The target is a DUF6438 domain-containing protein from Clostridiaceae.

Target sequence: MSGLIEKADIREITLERTMSYGRFPVYKIIFRNDGTAIYEGKDNVEKIGRYIGEIDKNDFNWLVELINKLNFLDLDDNYSLNESESASVITTVEYDGKRKRVANHAEAGPMELWTIEKVIDGIIFDIYWENEDEVGAE

Starting binder: MKTYEEKLKIKKKKFLKNLIKVLKLLEDEDEIDEEEFSKQLKKAKKSEKKIEDFRVKYFEKKRKKKK

Predicted complex (target, then binder):
């Protein structure tokens, strides 16, 4: 009945790039609807450690609209080619007390999923990141 | 003077430009033109791969210099 109006009251969007024994970036990013952005770099990234930044609310709302338009909530929970687990991109959306988690191994998922993943990466590039230790210590 | 960060920024701008074309196909339509969408996605994927390759090479060199 009303999925169009409240289909995605999204409060948090998380993307995690995981890797076993590779030279590819390993990191986690969290965007929240209050403008909070949290980045954790683990390997093969320019910033290692935990960082805090801000996502422009217009960018967050636009990302939410994209997620709804591309039907992210209707995607399968897992996309993989074989039983091999060499690399995954895990995207999680929290909405209305629920959680949708989509694991995308080796780009096995549809193009719409890839698009969402890369828009998130694009937003990360434009955020000013501050080391969490410095903010917390002072 | 050309730094890693300046070279990376140029590649990121090219990728974002291609990604914006993909996103404009989605902005105002109830129906997505899947052929044009797939075409623009392939262009965006190619430019993103150039960033990935560039970063991988940089971090390989950085590891060798620390030894």

All structures and binding outcomes here are computed, and none has been tested experimentally.

## Candidate 1

In Ser38Ala + Phe59Val, the binder's Ser38 grazes target Met111, while Phe59 lies against the target loop of Asn44, Val45 and Glu46. With these replacements, the predicted interface becomes weaker than that of the starting design, our baseline. No reliable pose emerges, but valine is probably too small to cover that loop.

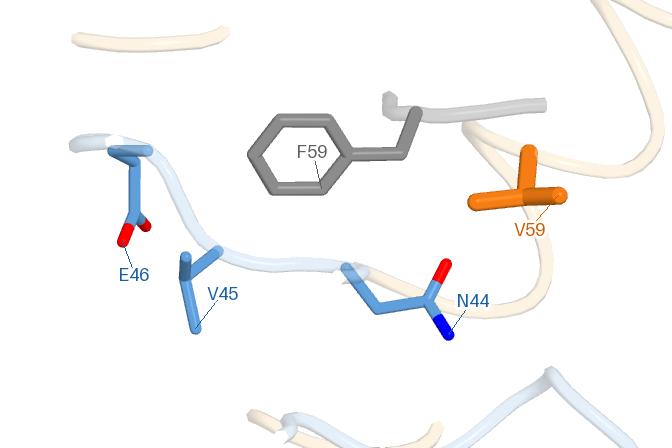
Phe59Val beside target Asn44, Val45 and Glu46, with the old side chain gray, the new one orange and target residues blue. The close-ups each come from a single predicted structure, whose polar contacts are dashed; the discussion ignores those that don't recur across predictions.

## Candidate 2

Ser38Tyr + Glu52Leu alters the same serine and a glutamate resting on target Phe24. Modelled binding remains comparable, so the baseline stays. Tyr38 meets target Met111 and Leu52 keeps the Phe24 contact, but these nonpolar pairings bring no evident gain.

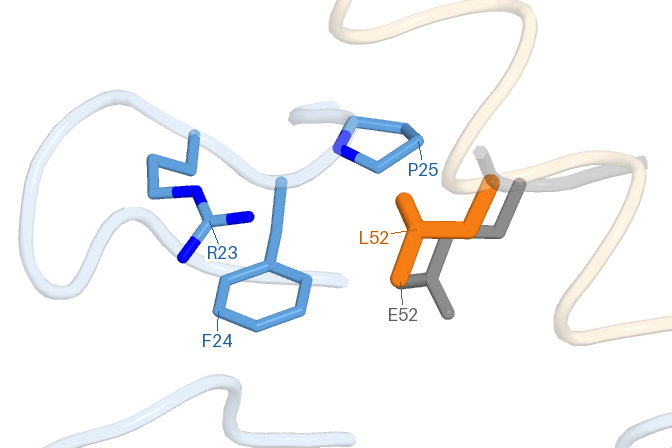
Glu52Leu with target Arg23, Phe24 and Pro25.

## Candidate 3

Asp30Gln + Arg55Ile replaces a loop aspartate that brushes target Lys69 and an arginine salt-bridged to target Glu46. The pair is expected to weaken binding greatly. The complex cannot be placed with confidence; losing the salt bridge seems the likelier cause.

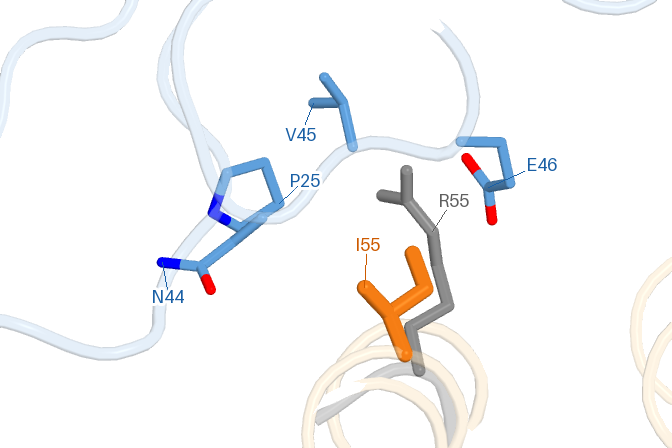
Arg55Ile, superposed on the baseline pose, with target Pro25, Asn44, Val45 and Glu46.

## Candidate 4

Leu26Lys + Glu29Val changes two residues whose backbones hydrogen-bond to target Lys69; Leu26 also leans on target Leu70. Should both be made, predicted recognition deteriorates sharply. There is no trustworthy pose, though a lysine beside the target's own lysine and leucine plausibly suits neither.

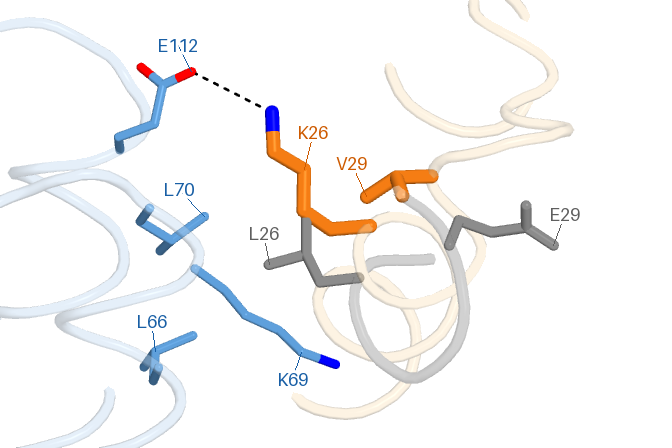
Leu26Lys + Glu29Val near target Leu66, Lys69, Leu70 and Glu112.

## Candidate 5

In Leu41Phe + Glu60Pro, the leucine sits against target Met111 and Trp114, and the glutamate pairs with target Arg23. The change hurts computed binding. With the pose uncertain, I suspect the proline, which tends to disrupt a helix and here falls right next to Phe59.

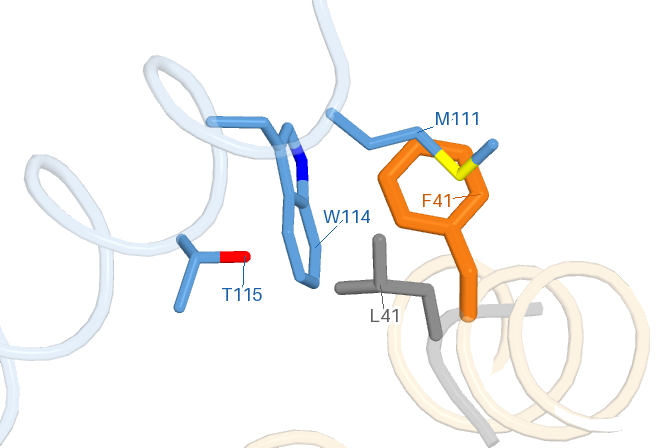
Leu41Phe beside target Met111, Trp114 and Thr115.

## Candidate 6

Leu19Phe + Arg55Ala alters a first-helix leucine touching target Val119 and the arginine that pairs with target Glu46. The predicted interface becomes weaker, and no dependable pose is found. Alanine cannot form the salt bridge, though this pair alone cannot tell us which replacement is responsible.

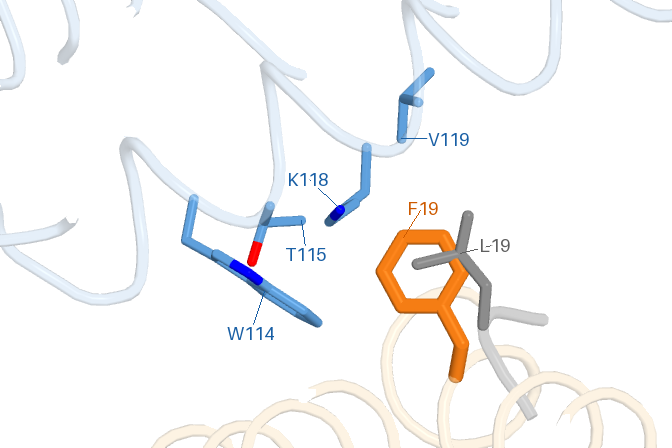
Leu19Phe with target Trp114, Thr115, Lys118 and Val119.

## Candidate 7

Leu19Phe + Glu48Asp combines the same replacement opposite target Val119 with shortening of a glutamate salt-bridged to target Lys118. Modelled binding improves, and this becomes the baseline.

Phe19 spreads across target Trp114, Thr115, Lys118 and Val119. Asp48 keeps the salt bridge and touches Trp114, while the binder's Arg55 gains a hydrogen bond to the backbone of target Asn44. The ring probably fills this helical surface better, although credit belongs to the pair. In hindsight, Arg55Ala looks like the previous candidate's problem.

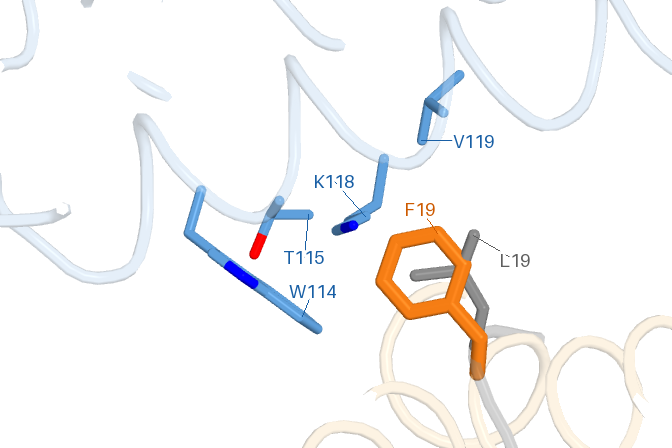
Leu19Phe against target Trp114, Thr115, Lys118 and Val119.

## Candidate 8

Leu23Met + Leu41Trp replaces one leucine contacting target Trp62 and Val119 and another contacting Met111 and Trp114. This is expected to leave binding about as it is, and is not adopted. Both new residues keep those partners, and Met23 also reaches target Leu66, so extra bulk seems merely tolerated.

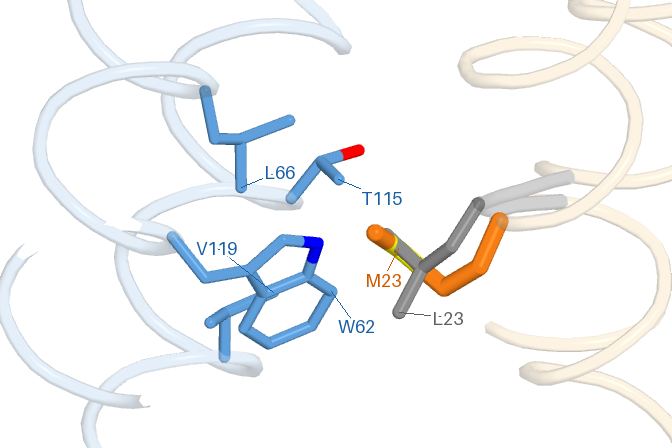
Leu23Met among target Trp62, Leu66, Thr115 and Val119.

## Candidate 9

In Lys45Arg + Glu52Val, the lysine lies along target Trp114 and the glutamate now only skims Phe24. Predicted recognition continues essentially unaltered, leaving the baseline in place. Arg45 adds a salt bridge to target Glu107, and Val52 settles on Phe24. Perhaps offsetting this, the binder's Asp48 ends up near the like-charged Glu107, and Arg55 loses its bond to the target backbone.

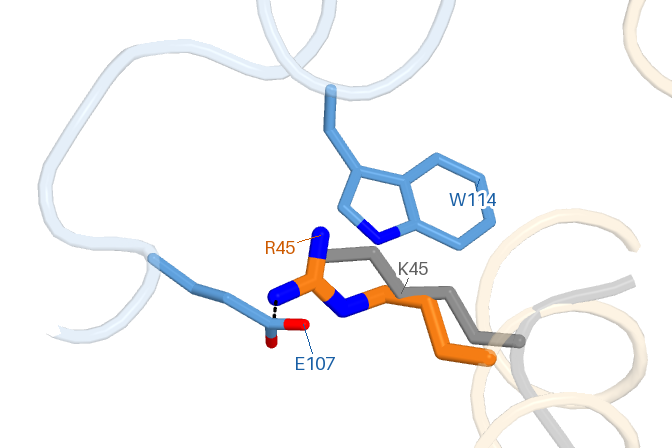
Lys45Arg with target Glu107 and Trp114.

## Candidate 10

Lys45Arg + Phe59Ile again changes the lysine on target Trp114, now with the phenylalanine covering target Asn44 to Glu46. The change hurts modelled binding. Arg45 makes the same contacts as before, but Ile59 reaches only Asn44, the binder's Tyr4 lets go of Glu46, and Arg55 loses its backbone bond. Since Arg45 was tolerated earlier, the missing ring is the likely cause.

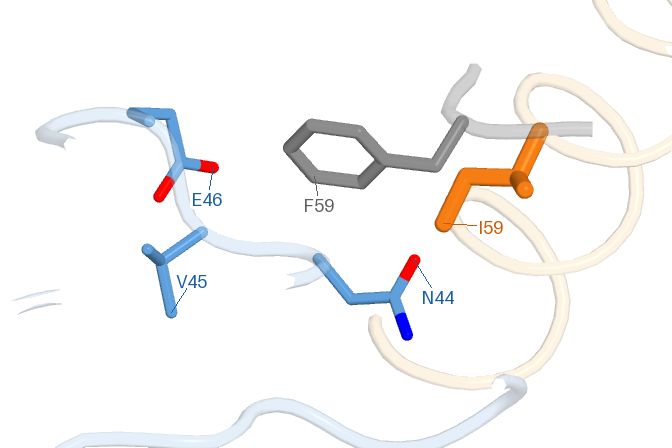
Phe59Ile beside target Asn44, Val45 and Glu46.

## Candidate 11

Tyr4Lys + Phe59Arg replaces two aromatics on that target loop, the tyrosine both touching and hydrogen-bonding to Glu46. The computed interface becomes weaker. Lys4 finds no stable partner, Arg59 holds and hydrogen-bonds to Asn44 alone, and Arg55 loses both its backbone bond and its salt bridge. Added positive charge apparently cannot substitute for rings around Glu46.

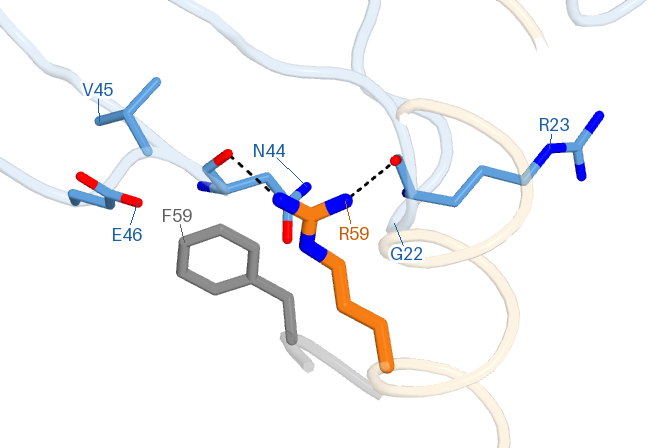
Phe59Arg with target Gly22, Arg23, Asn44, Val45 and Glu46.

## Candidate 12

Lys9Thr + Glu60Val removes a lysine resting on target Phe125 and the glutamate paired with target Arg23. Predicted binding remains comparable, and the baseline is kept. Neither new residue engages the target steadily, while the binder's Arg63 picks up a salt bridge to target Asp43. The old contacts seem dispensable, or compensated.

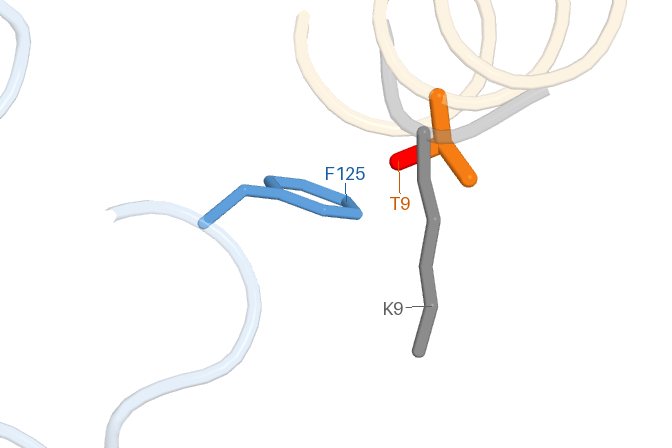
Lys9Thr near target Phe125.

## Candidate 13

In Ala44Arg + Arg55Tyr, the alanine lies just within reach of target Trp114, and the arginine bonds to Glu46 and the Asn44 backbone. The pair is expected to weaken binding severely. No convincing pose results; tyrosine lacks the charge for the salt bridge, and the new arginine may also crowd Trp114.

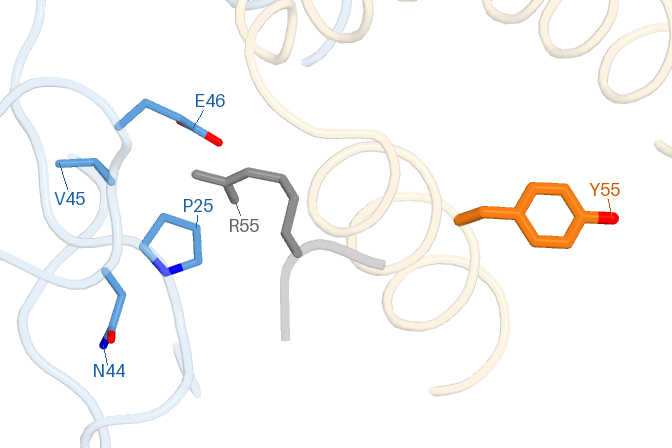
Arg55Tyr, superposed on the baseline pose, with target Pro25, Asn44, Val45 and Glu46.

## Candidate 14

Leu23Arg + Asp48Tyr changes the leucine on target Trp62 and Val119 and the aspartate on Trp114 and Lys118. Modelled recognition stays much the same, so neither is carried forward.

The binder's new Arg23 keeps Trp62 and pairs with target Asp59. Tyr48 still touches Trp114 and Lys118 but trades the salt bridge for a hydrogen bond to target Asp121. The first helix gains contacts with target Leu66, Gly122 and Phe125 while losing some with Trp114 and Lys118, which looks like an even exchange.

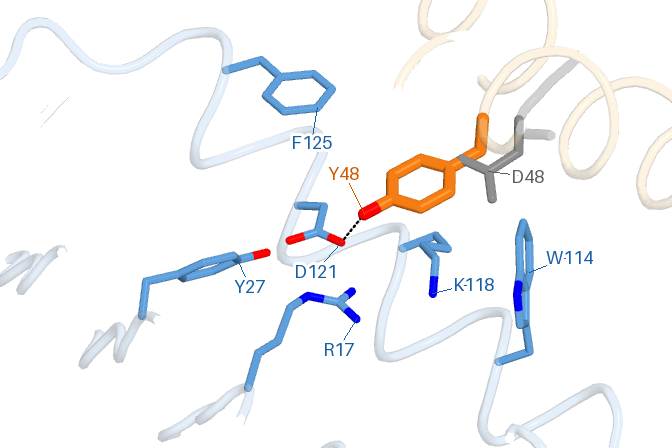
Asp48Tyr with target Arg17, Tyr27, Trp114, Lys118, Asp121 and Phe125.

## Candidate 15

Arg55Met + Phe59Lys replaces both second-helix residues gripping target Asn44 to Glu46. The change badly hurts predicted binding and leaves the pose undetermined. Presumably the loop cannot be held with both the arginine's bonds and the aromatic cover gone.

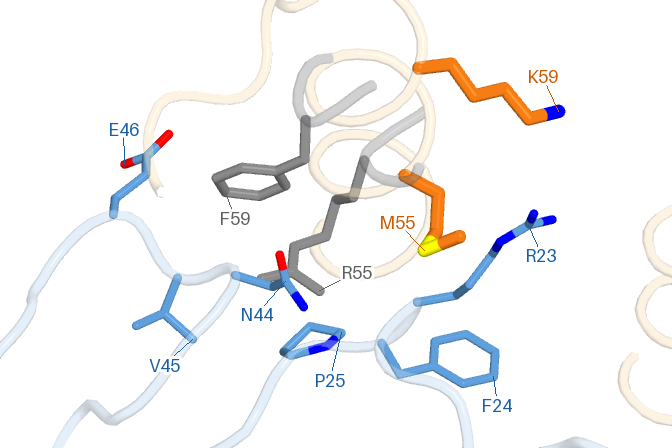
Arg55Met + Phe59Lys near target Arg23, Phe24, Pro25, Asn44, Val45 and Glu46.

## Candidate 16

Leu8Ala + Arg55Lys trims a leucine touching target Glu46 and exchanges the arginine salt-bridged to it. The computed interface becomes much weaker, without a credible pose. Lysine keeps the charge, so arginine's reach and forked hydrogen-bonding tip may matter, though losing Leu8 could contribute too.

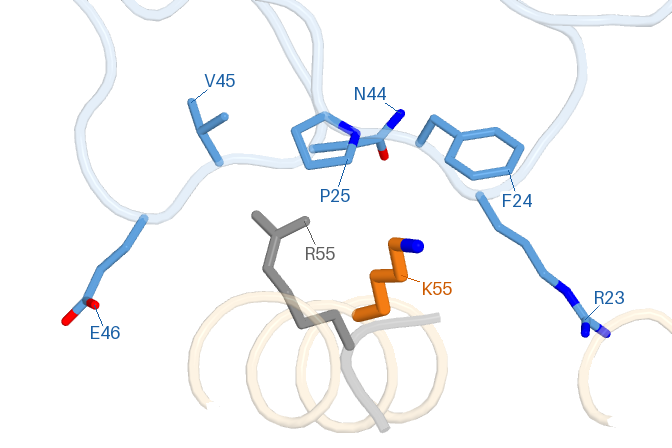
Arg55Lys with target Arg23, Phe24, Pro25, Asn44, Val45 and Glu46.

## Candidate 17

In Lys12Arg + Glu52Leu, the lysine lies on target Phe125 and the glutamate skims Phe24. Predicted binding improves, giving a new baseline.

Arg12 stays on Phe125, Leu52 covers target Phe24 and Pro25, and the binder's Val56 reaches target Arg23, although Arg55 gives up its backbone bond. Leucine suits this nonpolar patch, but it brought no gain in candidate 2, so the benefit may depend on Arg12 or on the replacements adopted since.

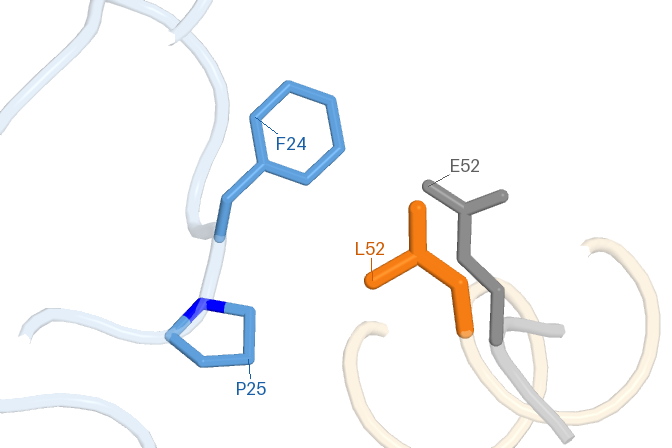
Glu52Leu against target Phe24 and Pro25.

## Candidate 18

Glu27Met + Leu41Lys replaces a glutamate at the fringe of target Lys69 and the leucine on Met111 and Trp114. The pair is expected to improve binding, and is adopted.

Met27 lies against target Leu66 and Lys69, while Lys41 retains only Met111. Elsewhere in the binder, Lys45 forms a salt bridge with target Glu107, Asp48 comes near that same acid, and Leu26 releases target Lys69 and Leu70. Methionine's nonpolar contact and the new salt bridge plausibly outweigh the costs, but the two replacements cannot be separated.

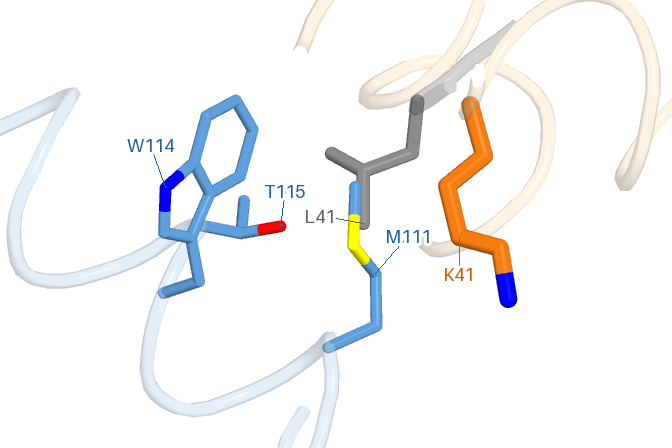
Leu41Lys beside target Met111, Trp114 and Thr115.

## What the target wants

The best design is candidate 18, carrying Lys12Arg + Leu19Phe + Glu27Met + Leu41Lys + Glu48Asp + Glu52Leu. Its interface is confidently modelled, and its predicted binding is far better than the starting design's.

Final binder: MKTYEEKLKIKRKKFLKNFIKVLKLLMDEDEIDEEEFSKQKKKAKKSDKKILDFRVKYFEKKRKKKK

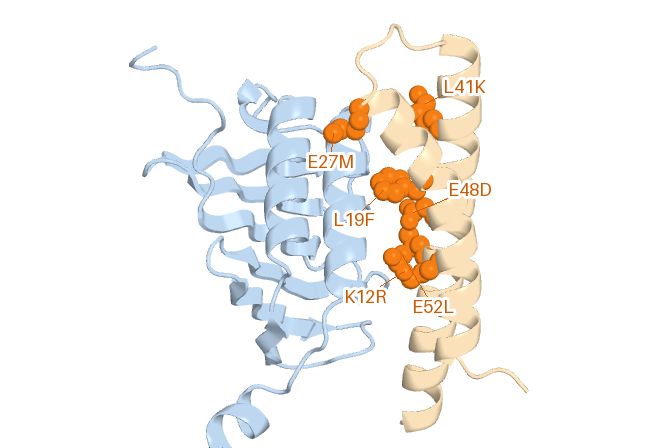
The final complex, with the target pale blue, the binder pale orange and side chains that differ from the start as orange spheres.

The predictions favor a firm hold on the target's Asn44 to Glu46 loop, with arginine at binder position 55 and phenylalanine at 59, supported by Tyr4. Every candidate replacing Arg55 or Phe59 fares worse, though always with a second replacement present.

On the target's helices, they favor largely nonpolar side chains: an aromatic at binder position 19 over Trp114 to Val119, leucine at 26, and methionine at 27 against Leu66. Leucine at 52 suits target Phe24 and Pro25, while Lys45 and Asp48 complement target Glu107 and Lys118. Binder positions 9, 23, 41, 48 and 60 accept quite different side chains.

The models argue against stripping the arginine or the rings from around target Glu46 and, more tentatively, against lysine at binder position 26 or proline in the second helix.